Mutating a minibinder against a bacterial GntR-type protein

The target is a bacterial protein containing a GntR-type helix-turn-helix domain.

Target sequence: MAREGSINLTQGAYEDLRADLLSCRIAPGSRLKVQELCDRLSVSLGAIREALSRLTSEGLVVAEPQRGFRAAPISAEDLLDLTKTRIQIETLCIRRAIEVGDVAWESQLVAALHRLSRTPEHTPDDPVHSSDEWATAHAAFHKALVGGCDSRWLLRLRDQLYDQSERYRRRSVSLAPNARNISKEHQDLANAVLDRDTEKAAELLAAHLAVTTDILLAAEADDLPARKTIVRA

The binder has 73 residues and forms two helices.

Starting sequence: DDDDDDDDEELERAFSEFLRKYRKKLRKVLEALERAQDSGNPEDEEEFMELLAELFEFQDEFERAIAEADERR

Computed backbone of the complex, before any changes:
């Protein structure tokens, strides 16, 4: 009971911090003071340390001796590299999903697409940034696209790359250009996967991620450093 | 560093060392992926998958070590 309760507190702290990091409510590159986190989240130092170890493993937190813990920084260079790597890994995951995935997986993908289509991208009080609800549905859709993949290691890497890229999307003023129809992109991609058309699905995925990155780079040109901020000891 | 009295310098050092090693391992994983995609042969794909598994085993060992140290406190 007590051990299970401690695990639940650590998991809760991890999830809360992760949400703050992904949404950029904790600014990229900013200092993370462990005692302040303990106070804010009402958990022990141990729980924060364990949560930070997972977040560090997942690329969302960095540490340097005598410089403390920080939210992982961002840069245009990192976003471009991340997008290239995501395309490579997610294409492998989609290929495996199409090869071995079953009807249960197809049903999950259809359900995730439907939920995303029914979720407003913005709330009335923030018409420019994606809502938490839409971000959750969007992440679930992209996870469902690859959910038929039979490699837990590939899926784990895919998840970590997705999370690292999510910060860029959530930080940005994410207004789609008038010519872009993101819902149609998601629909076409899902249909290619459901049709088991590997080449078309790979093409659509690469285009979807590349266009998104181009929009993010253009929208954040003044605010996104060319290179990651250097943290000096 | 005088400004980190709320932090454990030993802990920061452990995390930093983990990150340094993790980054080297991740680089090898991604290089192996590139070779597998360039060659298309199953032996290169198997190497990529083995290195990927090793990366996550290293990650899990780190997280477990932190959790075990916390339980002793």
């Amino acid at each position: 009971m007590a051990r299970e309760g401690s695990i639940n507190l650590t998991q809760g702290a991890y999830e809360d911090l992760r949400a703050d990091l992904l949404s950029c409510r904790i600014a990229p590159g900013s200092r993370l003071k462990v005692q302040e986190l303990c106070d804010r989240l009402s958990v022990s130092l141990g729980a924060i340390r364990e949560a930070l170890s997972r977040l560090t493993s997942e690329g969302l937190v960095v540490a340097e001796p005598q410089r403390g813990f920080r939210a992982a920084p961002i840069s245009a260079e990192d976003l471009l590299d991340l997008t290239k790597t995501r395309i490579q890994i997610e294409t492998l995951c989609i290929r495996r999903a199409i090869e071995v995935g079953d009807v249960a997986w197809e049903s999950q993908l259809v359900a995730a697409l439907h939920r995303l289509s029914r979720t407003p991208e913005h709330t009335p009080d923030d018409p420019v940034h994606s809502s938490d609800e839409w971000a959750t549905a969007h992440a679930a859709f992209h996870k469902a696209l690859v959910g038929g993949c039979d490699s837990r290691w590939l899926l784990r890497l895919r998840d970590q790359l997705y999370d690292q890229s999510e910060r860029y999307r959530r930080r940005s003023v994410s207004l789609a250009p008038n010519a872009r129809n993101i819902s149609k992109e998601h629909q076409d991609l899902a249909n290619a996967v459901l049709d088991r058309d590997t080449e078309k699905a790979a093409e659509l995925l690469a285009a979807h991620l590349a266009v998104t990155t181009d929009i993010l780079l253009a929208a954040e040109a003044d605010d996104l450093p060319a290179r990651k901020t250097i943290v000096r000891a | 560093d005088d400004d980190d009295d709320d932090d454990d310098e030993e802990l920061e050092r452990a995390f930093s060392e983990f990150l340094r090693k993790y980054r080297k391992k991740l680089r090898k994983v991604l290089e192996a992926l590139e070779r597998a995609q360039d060659s298309g042969n199953p032996e290169d794909e198997e190497e990529f998958m083995e290195l990927l598994a090793e990366l996550f085993e290293f990650q899990d060992e780190f997280e477990r070590a932190i959790a075990e140290a916390d339980e002793r406190r």

The site spans a helix around target R49 to S57, the strands and loop from V61 to F69, and helices bearing Q88, L92 and W153 to Q160. Nothing here is measured: all structures and effects on binding come from computation. Each round mutates the working design, the best binder so far, and target residues are always marked as such.

Round 1. Binder L33, in helix 1, grazes target Q88, I89 and L92, while I66, in helix 2, rests against target R49, E50 and S53. How do L33E and I66G look for binding? Prediction: Very poor; binding deteriorates sharply, and the model cannot place the binder reliably. A charge beside greasy side chains and a helix-loosening glycine are both plausible causes.

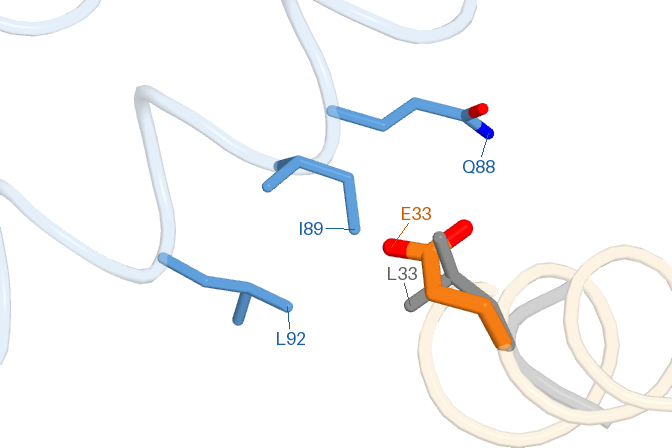
L33E overlaid on the earlier pose near target Q88, I89 and L92, with the old side chain gray, the new one orange and target residues blue. Throughout, dashed lines are the polar contacts of just the one model drawn; the text counts only contacts that most of the models share.

Round 2. Binder D7 has no lasting contact, Q37 brushes target Q88, and L52, in helix 2, nestles against target W153, L154 and L157. Does the D7E, Q37E, L52H variant bind less well than the working design? Prediction: Yes, far less well, with no dependable pose. Polar histidine on that hydrophobic patch is the likeliest problem.

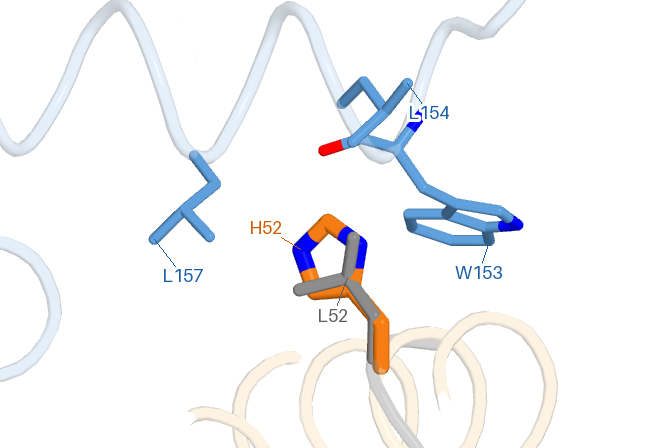
L52H overlaid on the earlier pose beside target W153, L154 and L157.

Round 3. Binder D4 makes no steady contact. In helix 2, D60 and E71 form salt bridges with target R156 and R3 respectively, and E63 touches target R54 and hydrogen-bonds to S57. So if I introduce D4Y, D60Q, E63D and E71R, does binding go down? Prediction: Yes, it drops steeply, and no convincing complex emerges. The contacts cannot single out a cause.

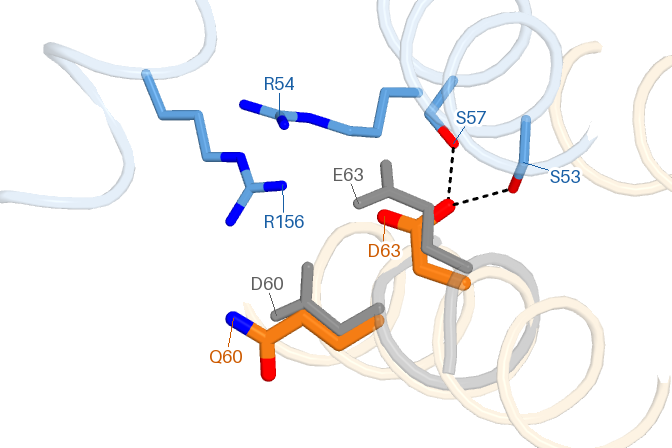
E63D and D60Q with target S53, R54, S57 and R156.

Round 4. In helix 1, binder F15 sits against target L52, S53, T56 and F69, S16 touches target P65, and D4 is free. True or false: the D4Y, F15Y, S16Y variant binds less tightly than the working design. Prediction: True, much less tightly. Yet Y15 adds hydrogen bonds to the backbone of target R49 and S53, Y16 covers target A63 to P65, and Y4 reaches target Q35 and L45. These gains do not explain the result, though burying the Y15 hydroxyl may be costly.

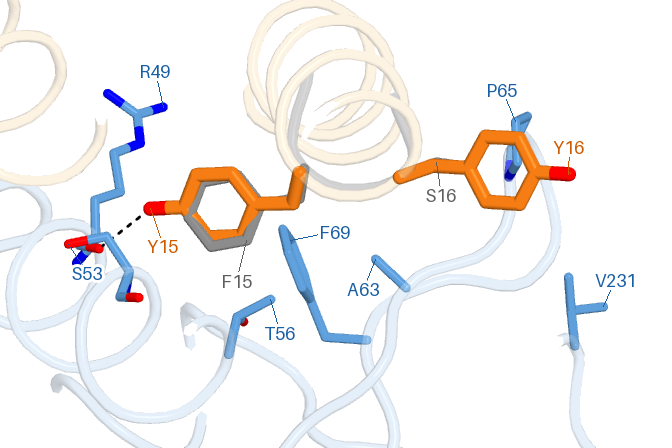
F15Y and S16Y with target R49, S53, T56, A63, P65 and F69.

Round 5. Along helix 2, binder M49 touches target L154, and L52 meets target W153, L154 and L157. Q59 touches target S57 and hydrogen-bonds to Q160, while D70 lies against target G46 and the like-charged E50. How do M49Y, L52A, Q59S and D70M look for binding? Prediction: Very poor; the binder finds no reliable position. Shortening L52 and Q59 probably removes useful packing and a hydrogen bond, though no mutation is isolated.

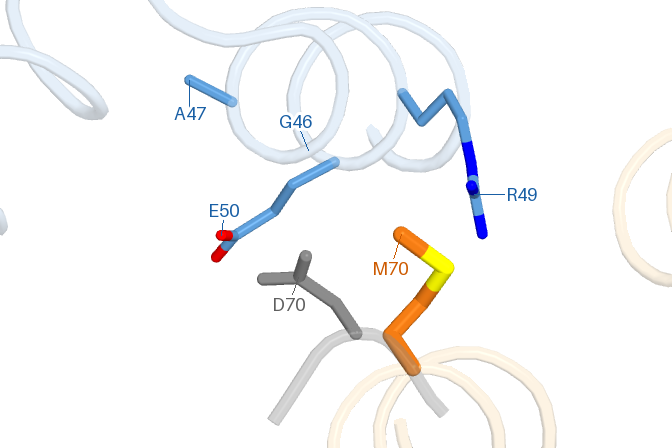
D70M with target G46, A47, R49 and E50.

Round 6. Binder L19, in helix 1, touches target T56 and V62, and F56, in helix 2, lies across target W153, R156, L157 and Q160. Does the L19Q, F56H variant bind less well than the working design? Prediction: No, it binds better and becomes the working design. Both residues keep most of their packing and add a hydrogen bond to the target backbone, Q19 at A63 and H56 at W153. Satisfying those backbone groups may outweigh losses elsewhere, including the bond from binder E34 to target Q88.

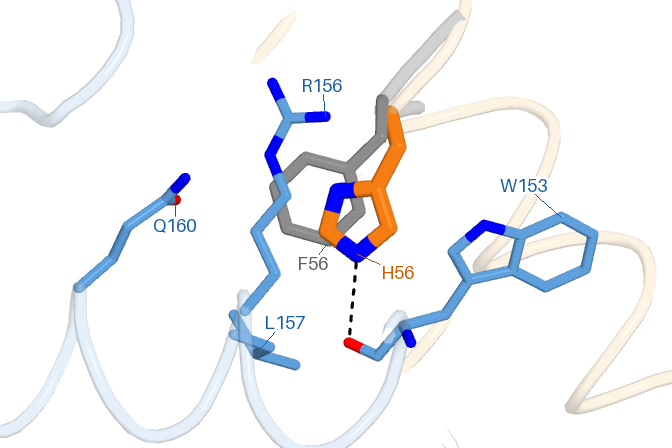
F56H with target W153, R156, L157 and Q160.

Round 7. In helix 1, binder E9 touches target Q66, and F15 still meets target L52, S53, T56 and F69. So if I introduce E9V and F15L, does binding go down? Prediction: Yes, it drops. V9 keeps its contact, but L15 trades target L52 for A63, and binder F18 and F62 lose packing nearby. Leucine probably fills this space less well than the phenyl ring.

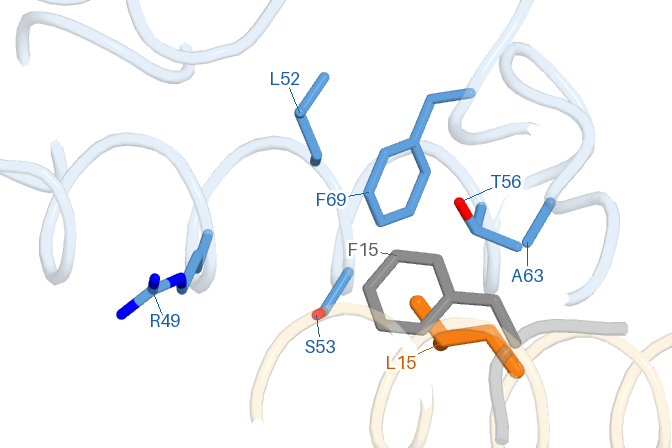
F15L with target R49, L52, S53, T56, A63 and F69.

Round 8. Binder E34, in helix 1, now only skims target Q88. In helix 2, A53 touches target W153, and E63 lies against target R54 and S57, hydrogen-bonding to the serine. True or false: the E34N, A53R, E63V variant binds less tightly than the working design. Prediction: False; it binds more tightly, and all three mutations carry forward. N34 hydrogen-bonds to target Q88, R53 rests on target W153, and V63 keeps only target R54. The restored bond may help, as may valine's nonpolar surface, but the credit cannot be divided.

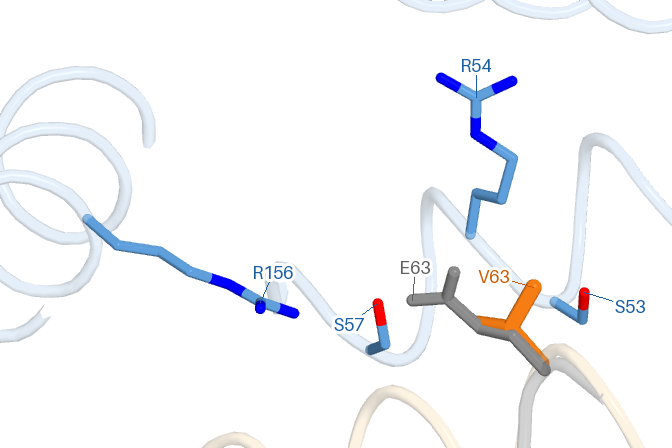
E63V with target S53, R54, S57 and R156.

Round 9. Binder L30, in helix 1, touches target T85, L52 occupies the target's W153, L154 and L157 patch, and D60 pairs with target R156. How do L30M, L52A and D60E look for binding? Prediction: Very poor; binding deteriorates greatly. M30 adds target I89 and E60 keeps the salt bridge, but A52 hardly reaches target W153 and leaves both leucines. That lost packing probably outweighs new polar contacts elsewhere.

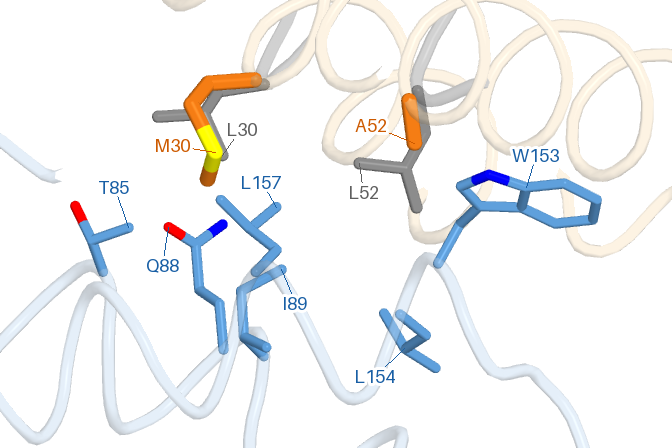
L30M and L52A with target T85, Q88, I89, W153, L154 and L157.

Round 10. Binder Q37 and M49 brush target Q88 and S151 respectively, V63 touches target R54, and the terminal R73 sits near the like-charged target R49. Does the Q37E, M49R, V63I, R73F variant bind less well than the working design? Prediction: No, about as well, and it is not kept. E37 hydrogen-bonds to target Q88 and I63 adds target S57, while binder R49 and F73 make no lasting contact. This tolerance of Q37E strengthens the case against L52H in round 2.

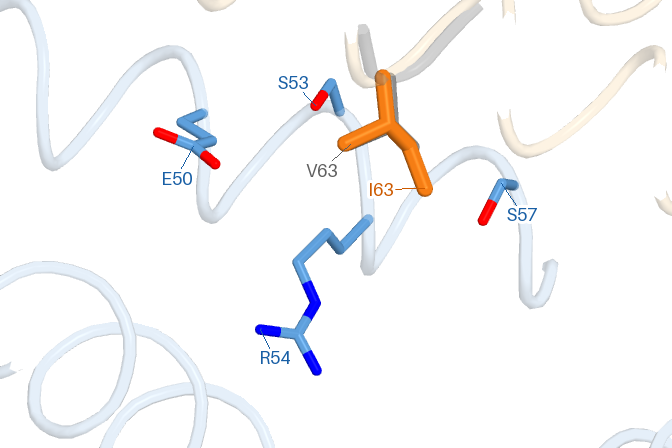
V63I with target E50, S53, R54 and S57.

Round 11. In helix 1, binder E9 touches target Q66, L26 meets target L157, and L33 grazes target Q88, I89 and L92. So if I introduce E9D, L26V and L33F, does binding go down? Prediction: Yes, it falls sharply, leaving no trustworthy pose. Valine may be too short to reach target L157, or phenylalanine too bulky at 33.

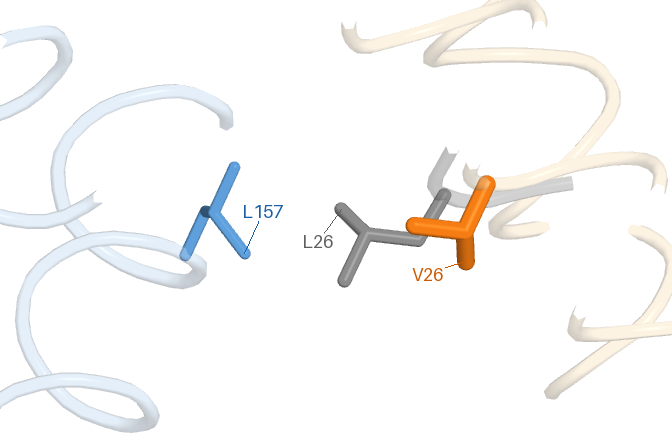
L26V overlaid on the earlier pose beside target L157.

Round 12. Binder F18, in helix 1, rests on target T56 and S57. Q59, in helix 2, touches target S57 and hydrogen-bonds to its backbone and to target Q160. True or false: the F18V, Q59W variant binds less tightly than the working design. Prediction: True, far less tightly, and in a different pose. V18 has no steady partner, while W59 lands among target L80, T83, K84 and A210 and hydrogen-bonds to D214. Losing both the ring and the glutamine's bonds probably undermines the original fit.

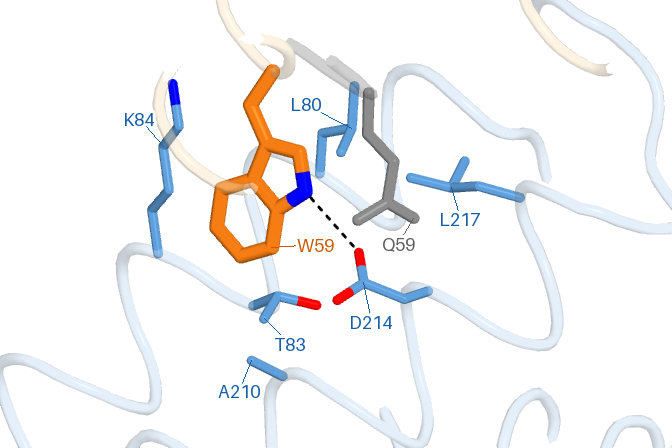
Q59W with target L80, T83, K84, A210, D214 and L217, the old binder overlaid on the new pose.

Round 13. Binder E9 touches target Q66, and R53 leans on target W153. How do E9Q and R53F look for binding? Prediction: Unremarkable, with binding essentially unchanged, so the working design stays. Q9 only skims target Q66, and F53 takes over the tryptophan contact. Position 53 apparently does not need its charge.

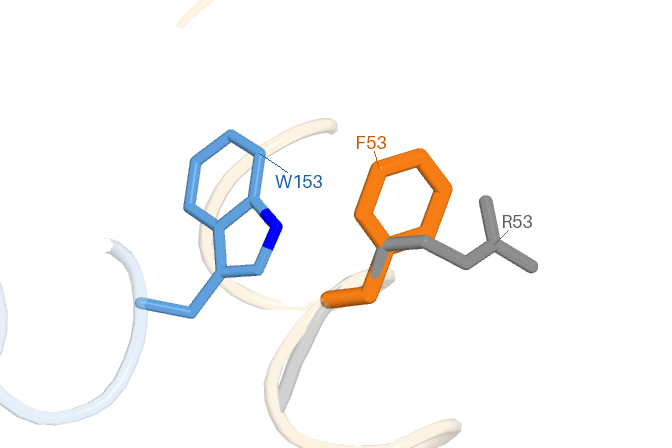
R53F beside target W153.

Round 14. In helix 1, binder E12 touches target G68 and F69 and hydrogen-bonds to the backbone of Q66, S16 brushes target A63 to P65, and L26 meets target L157. E45, in helix 2, currently has no steady partner. Does the E12M, S16L, L26F, E45M variant bind less well than the working design? Prediction: No, it binds better and becomes the working design. M12 gives up the hydrogen bond but keeps the packing, L16 settles onto target A63 to P65, F26 retains target L157, and M45 grazes target L92. Added nonpolar coverage probably helps, though no mutation is tested alone.

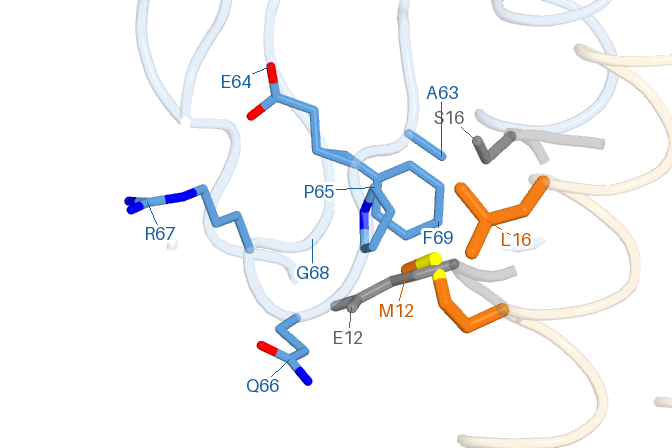
E12M and S16L along target A63 to F69.

Round 15. Binder D8, in helix 1, forms a salt bridge with target R49, as D60 does with target R156. So if I introduce D8Q and D60Q, does binding go down? Prediction: No, it holds about steady, and the variant is set aside. Q8 hydrogen-bonds to target R49, while Q60 scarcely reaches target R156. Both bridges seem dispensable, perhaps because water competes for these charges.

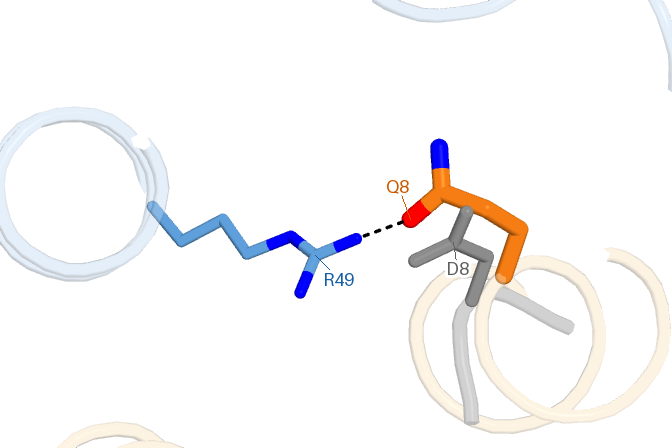
D8Q beside target R49.

Round 16. Binder R35, in helix 1, and L55 and R64, in helix 2, have no lasting target contacts. True or false: the R35K, L55Y, R64E variant binds less tightly than the working design. Prediction: False; binding is roughly equal, and nothing carries forward. K35 and E64 stay free, and Y55 just brushes target S57 and Q160, so these positions probably contribute little.

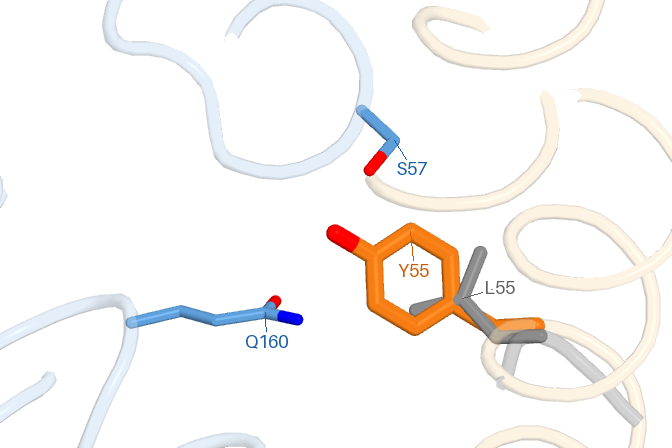
L55Y near target S57 and Q160.

Round 17. Binder R53 rests on target W153, and R73 lies near the like-charged target R49. How do R53L and R73Y look for binding? Prediction: Unremarkable; binding is about the same, and the working design stays. L53 keeps the tryptophan contact, and Y73 finds no steady partner. Repulsion at the binder's tail appears to matter little.

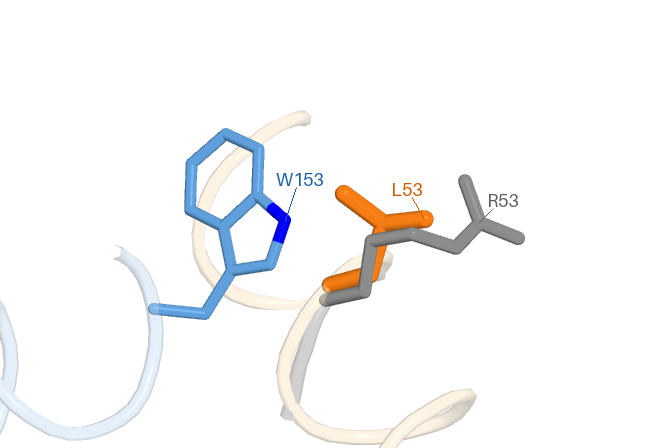
R53L beside target W153.

The best design is the one from round 14, carrying E12M, S16L, L19Q, L26F, E34N, E45M, A53R, F56H and E63V. It is predicted to bind far better than the starting design, with a confidently modelled interface.

Final sequence: DDDDDDDDEELMRAFLEFQRKYRKKFRKVLEALNRAQDSGNPEDMEEFMELLRELHEFQDEFVRAIAEADERR

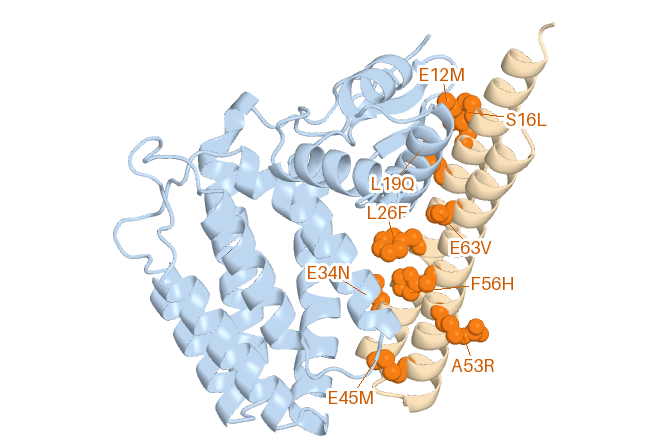
The whole final complex, with the target pale blue, the binder pale orange and side chains that differ from the start as orange spheres.

What does this target want from a binder? The predictions favor two hydrophobic anchors: leucine at binder 52 against target W153, L154 and L157, and phenylalanine at binder 15 against target L52, S53, T56 and F69. Around them, they favor nonpolar side chains at binder 12 and 16 over target A63 to F69, F18 on target T56 and S57, and a large hydrophobic residue at 26 against target L157.

The favored polar residues both pack and hydrogen-bond: binder Q19 at the backbone of target A63, H56 at that of target W153, and Q59 at target S57 and Q160. Binder N34 adds a bond to target Q88. Positions 53, 63 and 73 accept some variety, and the salt bridges at 8 and 60 appear optional.

The predictions argue against shrinking binder L52 or making it polar, and against replacing F15, F18, L33 or Q59, since every variant that does so fares worse. Each round combines several mutations, however, so these preferences for single positions remain inferences.